A binder at this site on the DUF3568 family protein has to reconcile mixed chemistry: helices carrying both positive and negative side chains, a few hydrophobic residues, and an adjoining loop with backbone groups available for hydrogen bonding. Our binder is an antibody Fv, with heavy (HC) and light (LC) chains each numbered sequentially. All structures and binding outcomes here come from calculation, and none has been checked by experiment.

Target: MDLCMKKGLCFMMPKNLLYIALLGITLFSNYGCVATLLVGGGAGAGTVAYLKGELKSTEEASIGSVWQAAHRAMKDLGFIVTNEEKNNLSAKLIAHGSEDTKIEINLESVSARLTNVKIRVGVFGNESLSRLTLERIKKHL

Starting Fv: VH: DVQLQESGPSLVKPSQTLSLTCSVTGDSVSNNALSWIRKFPGNRLEYMGYVSILGITYYNPSLKSRISITRDTSKNQYYLDLNSVTTEDTATYYCANRELDYWGQGTLVTVSA VL: DIVLTQSPATLSVTPGNSVSLSCRASQSVDSFLHWYQQKSHESPRLLIKAASTLHSGIPSRFSGSGSGTDFTLSINSVETEDFGMYFCQQNKGQFYTFGGGTKLEIK

This is the structural model for those sequences.
């Protein structure tokens, strides 16, 4: 009693700390649920898988929208687009960063509202940069 | 809710270095790409350059030998240095995000003897 | 460099009338063309992104169209608060460029 009263913050700190911890757990759980949905994939939802140096995702957006978002993602990361191939069904974007780091993004239209995205960084792949690239693409959709 | 605020001197003498700071609130410098833009007295806008999320810098070729854009993650700030200024560098200077949808208020810098 | 040419340089209009502003690019920028408004002593304000997408919080009387090299910003029923400078901006290339601007003023 006296220790808690002497440190006034004792009562406030435990309560505030509990609220912060609950908010953190809630945010983590929500992020975890979102991450599970992104990884596990569902009908029409973003499906994310990384295999053999390539990150694959299905995004609920048209190929045109994803194409725009991919360009914006390259600018966010500071990569220079050097090659572009695009039609209504598929697209390929090649960009280069410092020290010849290469990002290749392939898009395939699944439907008017669904696009498959494939991201490869370098010859052997870089999972963390691939996921950052996807995160930036999704931010711009 | 990102907010950007430019700060620095309003008057710089010719041949000196113009140094400006962009302070960021509402997000981390390491999560954003940031641009510097200036507006000349005749209402002409010029994109000066940017620093990417990965810390990679790109400069307008017309400024390449004179410009430096840096950042300090511990202070949550970006910096613009423009060397060897002349009266032609008199302008209002803005920082903005990479998308150019969040702009600072701008700061007028006059280069005069 | 991708040069953006805006026309007209000045456009006088009576409030309530509609106007169109032109931006022409020296080479294709696909849909990587954006429109900004800047009033005196204010920072530029994004109106239209990606040629035709209305930015959040912008009145629906603003619209954009075009792709490639020819772009148009339209303002239906101009209001007194719409007067000021309008700029197009491209981000197709690595180094962004702006048009020279169109001044929209009261007739």
């Amino acid at each position: 009693m006296d220790l808690c009263m002497k440190k006034g913050l004792c009562f406030m700190m435990p309560k505030n700390l509990l609220y912060i911890a609950l908010l953190g757990i809630t945010l983590f759980s929500n992020y975890g649920c979102v991450a599970t949905l992104l990884v596990g994939g569902g009908a029409g939802a973003g499906t994310v898988a990384y295999l053999k140096g390539e990150l694959k995702s299905t995004e609920e957006a048209s190929i045109g929208s994803v194409w725009q978002a991919a360009h914006r993602a390259m600018k966010d990361l500071g990569f220079i687009v050097t090659n572009e191939e695009k039609n209504n069904l598929s697209a390929k974007l090649i960009a280069h960063g410092s020290e010849d780091t290469k990002i290749e993004i392939n898009l395939e239209s699944v439907s008017a509202r669904l696009t498959n995205v494939k991201i490869r960084v370098g010859v052997f792949g870089n999972e963390s940069l691939s996921r950052l690239t996807l995160e930036r693409i999704k931010k711009h959709l | 809710d990102v907010q950007l605020q430019e700060s620095g001197p309003s008057l710089v003498k010719p041949s000196q270095t113009l140094s400006l700071t962009c302070s960021v609130t509402g997000d981390s410098v390491s999560n954003n790409a940031l641009s510097w833009i200036r507006k000349f007295p005749g209402n002409r806008l010029e994109y000066m350059g940017y620093v990417s999320i990965l810390g990679i810098t790109y400069y307008n070729p017309s400024l390449k030998s004179r410009i430096s854009i840096t950042r300090d993650t511990s202070k949550n700030q970006y910096y613009l240095d423009l060397n060897s200024v002349t009266t032609e560098d008199t302008a209002t200077y803005y920082c903005a995000n990479r998308e150019l949808d969040y702009w600072g208020q701008g700061t007028l810098v006059t280069v005069s003897a | 460099d991708i040069v953006l040419t805006q026309s007209p340089a000045t456009l006088s209009v009576t409030p309530g009338n509609s106007v169109s502003l032109s931006c022409r690019a020296s080479q294709s920028v696909d849909s990587f063309l954006h429109w900004y408004q800047q009033k005196s002593h204010e920072s530029p304000r994004l109106l239209i992104k990606a040629a035709s997408t209305l930015h959040s919080g912008i009145p629906s009387r603003f619209s954009g169209s075009g792709s490639g090299t020819d772009f148009t910003l339209s303002i239906n029923s101009v209001e007194t608060e719409d007067f000021g400078m309008y700029f197009c901006q491209q981000n197709k290339g690595q180094f962004y460029t702006f048009g020279g601007g169109t001044k929209l003023e009261i007739k």

Residues without an HC or LC label belong to the target. Each mutant is built on and compared with the baseline, the best design so far.

We begin with HC Ser52Ala/LC Asn91Arg. The serine, in CDR-H2, rests against Leu77 and hydrogen bonds to its backbone, while the asparagine, in CDR-L3, makes a backbone hydrogen bond to Lys75. Predicted affinity falls. The model cannot place this mutant reliably. Losing the hydroxyl or bringing a positive charge near Lys75 could each be responsible.

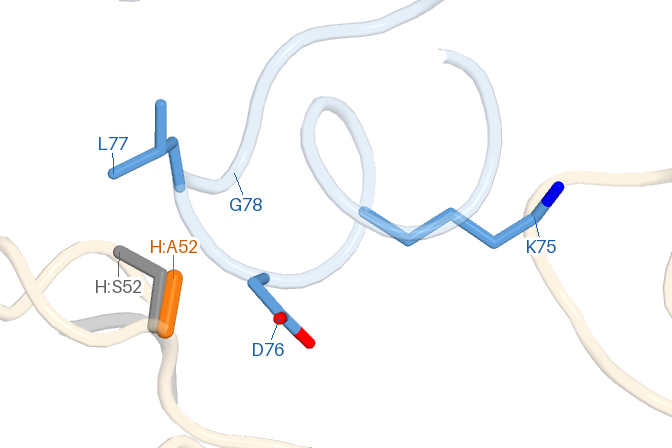
HC Ser52Ala beside target Lys75 to Gly78, with the old side chain gray, the new one orange and the target blue. These views use one predicted model apiece and draw its polar contacts as dashes; only those that persist from model to model count as bonds in the text.

HC Tyr50Val/Ser52Arg alters the same serine along with a CDR-H2 tyrosine that lies against Gly78. Predicted binding is much weaker, and the docking is uncertain. Valine may be too short to replace the ring, and arginine too long for a spot so near the target backbone.

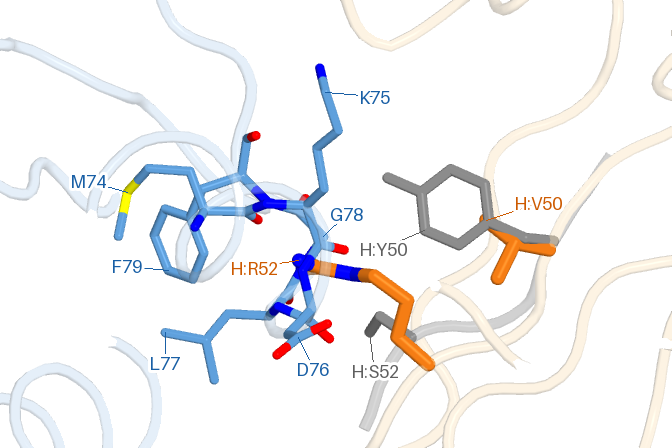
HC Tyr50Val/Ser52Arg overlaid on the baseline pose, with target Met74 to Phe79.

HC Arg98Leu changes a CDR-H3 residue that packs against Lys75. Computed binding goes up sharply, and this becomes the baseline. Leucine keeps the contact, so the likely gain is electrostatic: it can cover the lysine's hydrocarbon stem without setting one positive charge against another.

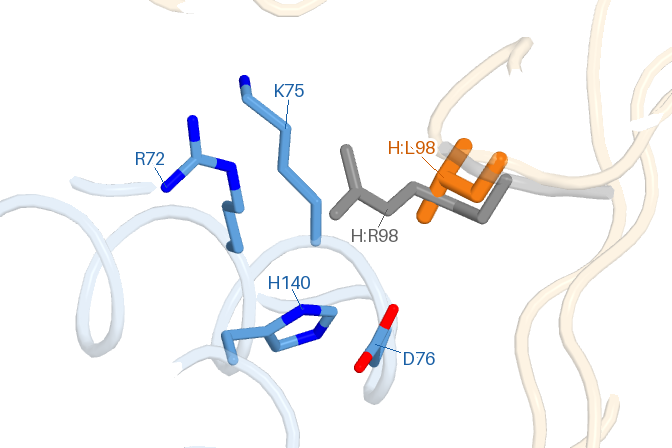
HC Arg98Leu with target Arg72, Lys75, Asp76 and His140.

HC Leu54Phe enlarges a CDR-H2 side chain that touches Leu77. The calculation strongly disfavors it and finds no dependable pose. Both residues are hydrophobic, which suggests that shape matters here.

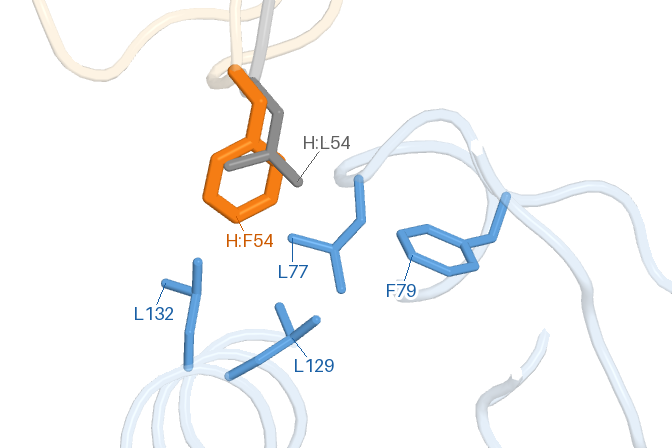
HC Leu54Phe overlaid on the baseline pose, near target Leu77, Phe79, Leu129 and Leu132.

In HC Tyr58Trp/LC Lys92Asn, the CDR-H2 tyrosine being replaced covers Gly78 and Ile80 and hydrogen bonds to the Gly78 backbone, and the CDR-L3 lysine forms a salt bridge with Glu84. The pair underperforms in silico. Tryptophan preserves the tyrosine's contacts, and HC Tyr50 and HC Ile56 pick up packing on Gly78, but asparagine finds no lasting partner. A backbone hydrogen bond from HC Asn31 to Arg136 also disappears. The missing salt bridge is a plausible cause, though it is not tested alone.

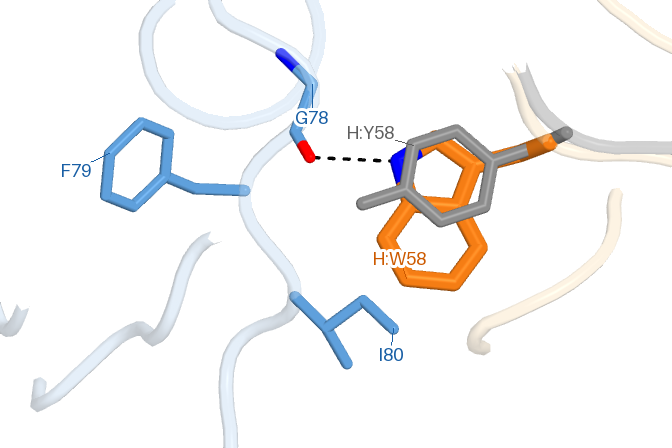
HC Tyr58Trp beside target Gly78, Phe79 and Ile80.

LC Tyr96Lys replaces a CDR-L3 ring that lies against Lys75. Predicted affinity falls steeply, leaving no trustworthy model of the complex. Lysine probably lacks the packing that tyrosine provides, and it may repel Lys75 as well.

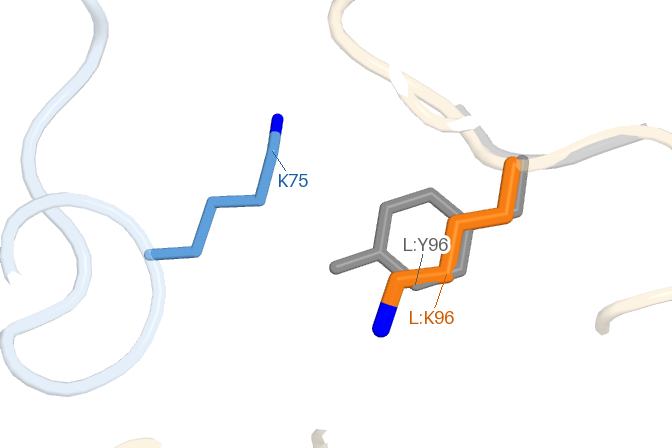
LC Tyr96Lys overlaid on the baseline pose, with target Lys75.

HC Leu98Tyr/LC Tyr96Arg changes two residues that both contact Lys75. Computed binding goes down a long way, and the placement is unreliable. Arginine could repeat the problems of lysine at LC 96, so we learn little about tyrosine at HC 98.

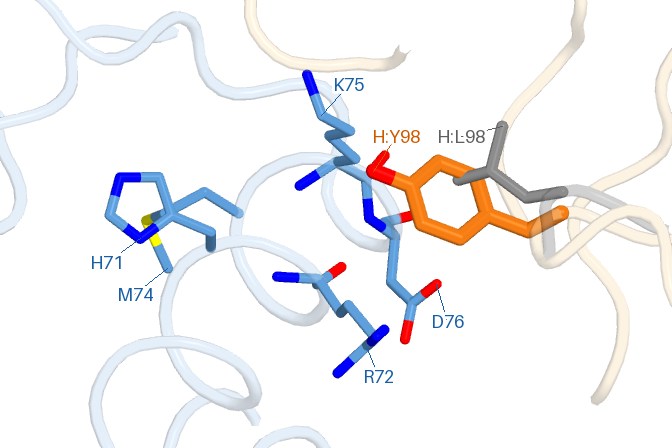
HC Leu98Tyr overlaid on the baseline pose, with target His71, Arg72, Lys75 and Asp76.

Next comes HC Tyr50Glu/Leu54Val. In the current baseline the tyrosine hydrogen bonds to the Lys75 backbone, and the leucine still meets Leu77. Predicted binding is far weaker, with no convincing pose. A carboxylate cannot donate a hydrogen bond as the tyrosine hydroxyl can, and valine may fall short of Leu77; either could account for the loss.

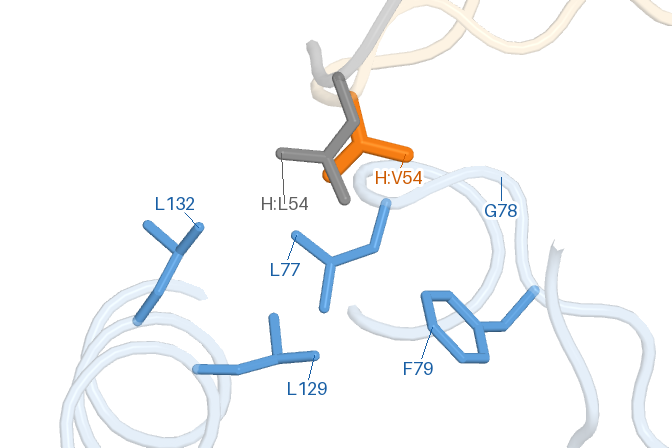
HC Leu54Val overlaid on the baseline pose, near target Leu77, Phe79, Leu129 and Leu132.

HC Ile53Phe concerns a CDR-H2 residue nestled against Leu77, Leu132 and Arg136, with a main-chain hydrogen bond to the Asp76 backbone. It is heavily disfavored by the calculation, and its position on the target is unresolved. A rigid ring may crowd this niche and pull the backbones apart.

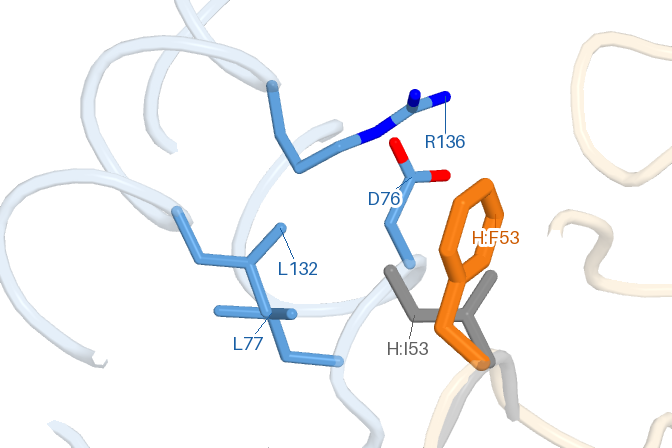
HC Ile53Phe among target Asp76, Leu77, Leu132 and Arg136.

HC Tyr58Lys returns to the tyrosine that covers Gly78 and Ile80 and bonds to the Gly78 backbone. Predicted affinity is essentially unchanged, and the baseline stays. Lysine loses the hydrogen bond but packs on both residues, while HC Ile56 gains contact with Gly78. Apparently a hydrocarbon stretch can stand in for the ring and its hydroxyl.

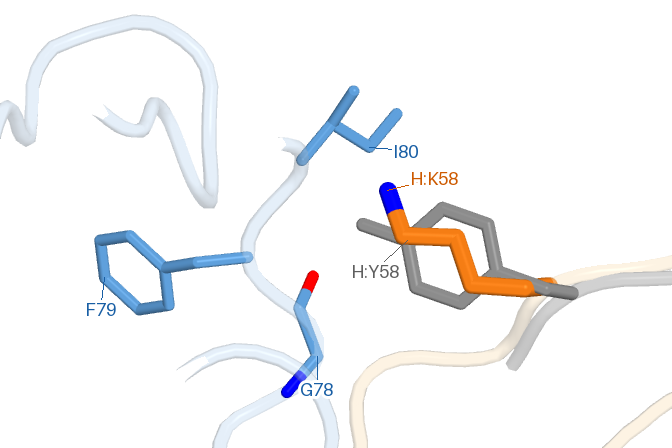
HC Tyr58Lys beside target Gly78, Phe79 and Ile80.

HC Ala33Arg/Leu54Ile pairs a change at a CDR-H1 alanine that only grazes Asp76 with another at the leucine on Leu77. This mutant underperforms badly in silico and cannot be docked with confidence. Arginine might complement Asp76 in charge yet lack room, or isoleucine's earlier branch might spoil the fit to Leu77.

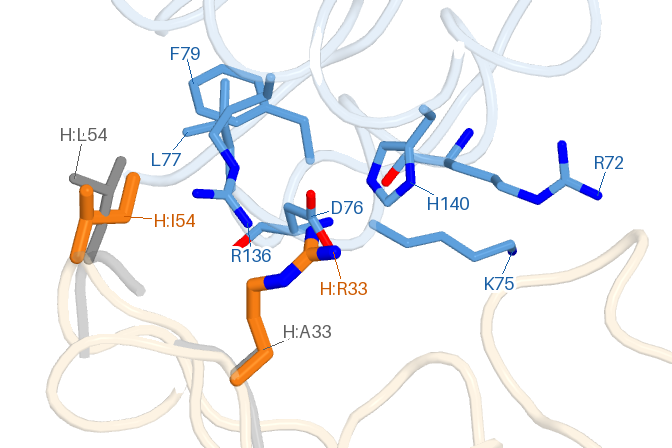
HC Ala33Arg/Leu54Ile overlaid on the baseline pose, with target Arg72, Asp76, Leu77 and Arg136.

HC Ser52Arg/LC Tyr96Glu removes the serine bonded to the Leu77 backbone and the tyrosine against Lys75. Computed binding drops sharply, and no clear pose emerges. Any attraction between glutamate and Lys75 evidently fails to compensate, although arginine at HC 52 could be doing the damage by itself.

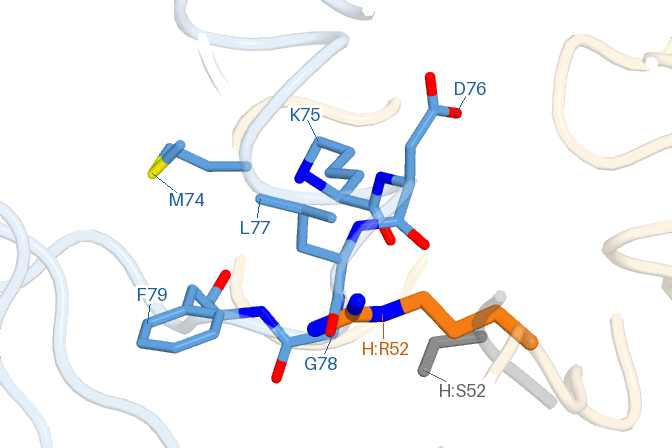
HC Ser52Arg overlaid on the baseline pose, with target Met74 to Phe79.

HC Tyr58Leu/LC Asp30Glu changes the tyrosine over Gly78 and Ile80, together with a CDR-L1 aspartate close to the like-charged Glu84. Predicted affinity rises, and both changes enter the baseline. Leucine keeps the packing without the hydrogen bond, and the longer glutamate hydrogen bonds to Trp67, though it remains near Glu84. HC Ile56 now touches Gly78 and LC Lys92 bonds to His71, while the HC Asn31 bond to Arg136 is lost. The new polar contacts may explain the gain, but we cannot divide the credit between the changes.

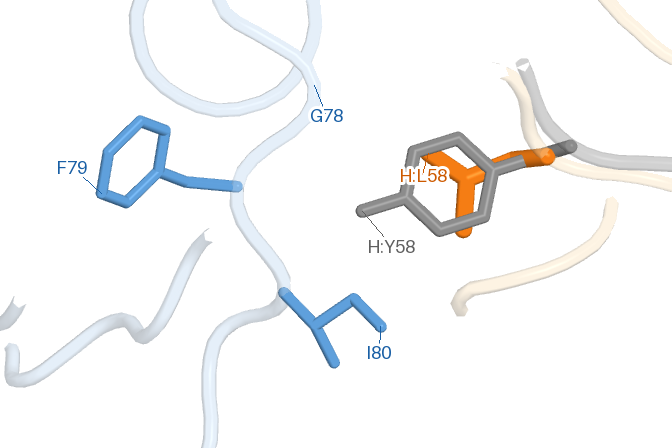
HC Tyr58Leu beside target Gly78, Phe79 and Ile80.

HC Ala33Pro/LC Ala50Gln replaces two alanines that scarcely reach the target, the first near Asp76 and the second, in CDR-L2, near Gln68 and Arg72. The calculation favors the pair, and both are carried forward. Proline packs on Asp76, glutamine packs on Gln68 and Arg72, and HC Asn31 recovers its bond to Arg136. Together they probably fill small gaps without adding charge.

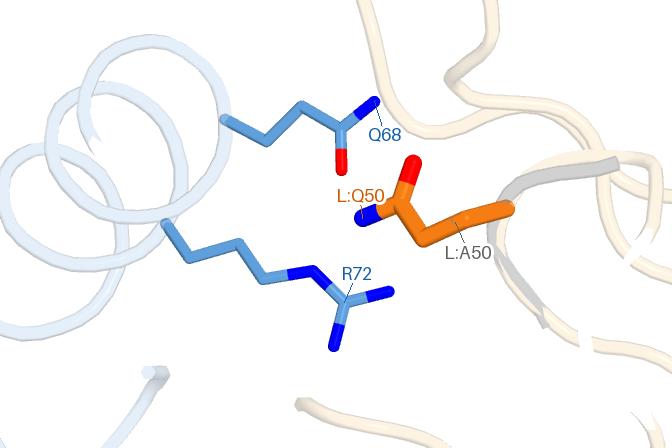
LC Ala50Gln with target Gln68 and Arg72.

LC Tyr96Phe takes just the hydroxyl from the ring against Lys75. Predicted binding is much weaker, and the model no longer settles on a pose. The hydroxyl therefore seems to matter, though the tyrosine's packing contact does not explain why.

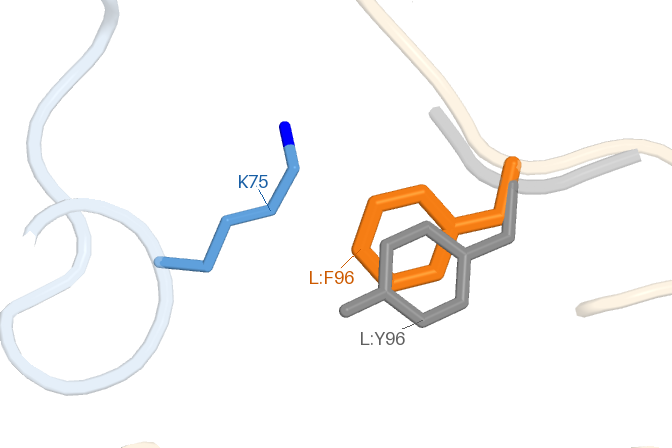
LC Tyr96Phe overlaid on the baseline pose, with target Lys75.

HC Tyr50Ser/LC Gly93Ala alters two more partners of Lys75. The tyrosine packs on it and bonds to its backbone, and the CDR-L3 glycine bonds to it through its own main chain. Computed binding goes down substantially. Serine makes no stable contact, and alanine only brushes Lys75. HC Asn31 also lets go of Arg136, HC Leu58 of Gly78, and LC Gln50 of Arg72, suggesting that the hold on Lys75 helps seat the whole interface.

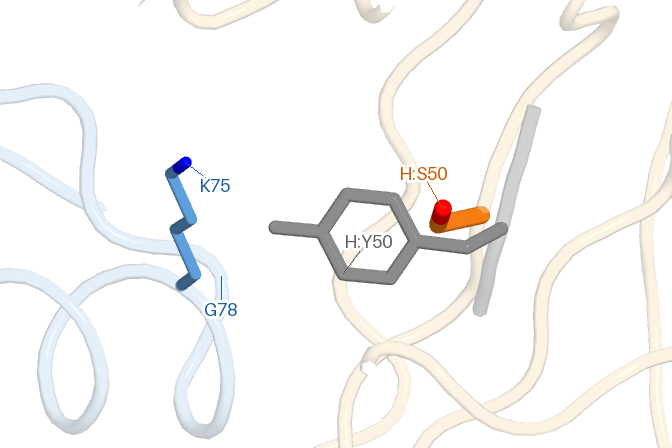
HC Tyr50Ser with target Lys75 and Gly78.

The best design overall carries HC Ala33Pro/Tyr58Leu/Arg98Leu and LC Asp30Glu/Ala50Gln. Its interface is modelled with confidence, and its predicted binding is far stronger than that of the starting Fv.

Final Fv: VH: DVQLQESGPSLVKPSQTLSLTCSVTGDSVSNNPLSWIRKFPGNRLEYMGYVSILGITLYNPSLKSRISITRDTSKNQYYLDLNSVTTEDTATYYCANLELDYWGQGTLVTVSA VL: DIVLTQSPATLSVTPGNSVSLSCRASQSVESFLHWYQQKSHESPRLLIKQASTLHSGIPSRFSGSGSGTDFTLSINSVETEDFGMYFCQQNKGQFYTFGGGTKLEIK

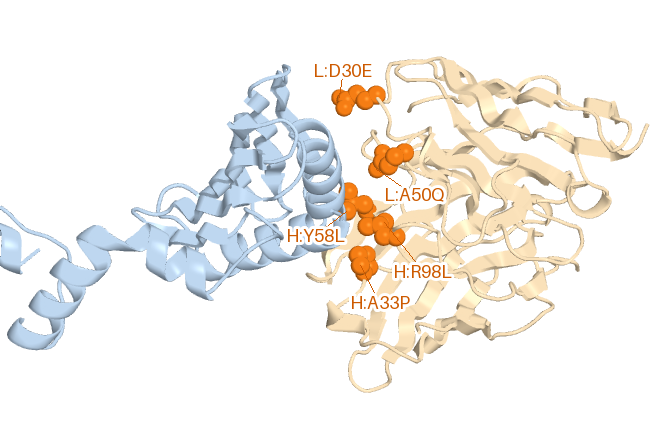
The final complex, with the target pale blue, the Fv pale orange and the side chains that differ from the start as orange spheres.

The predictions favor a binder built around the stretch from Lys75 to Gly78. Lys75 is best surrounded by uncharged residues: leucine at HC 98, tyrosines at HC 50 and LC 96, and glycine at LC 93. Along Asp76 and Leu77, the preferred fit is a small hydrogen-bonding serine at HC 52, with isoleucine at HC 53 and leucine at HC 54. HC 58 is more forgiving, provided it packs on Gly78 and Ile80.

Around that core, the best model pairs HC Glu99 with Arg72, LC Lys92 with Glu84 and LC Glu30 with Trp67, and fills gaps with the neutral HC Pro33 and LC Gln50. The calculations argue against positive charge beside Lys75, phenylalanine at HC 53 or HC 54, and even the loss of the hydroxyl from LC Tyr96. Replacing HC Tyr50, HC Ser52 or LC Gly93 also looks risky, although that evidence comes only from paired changes.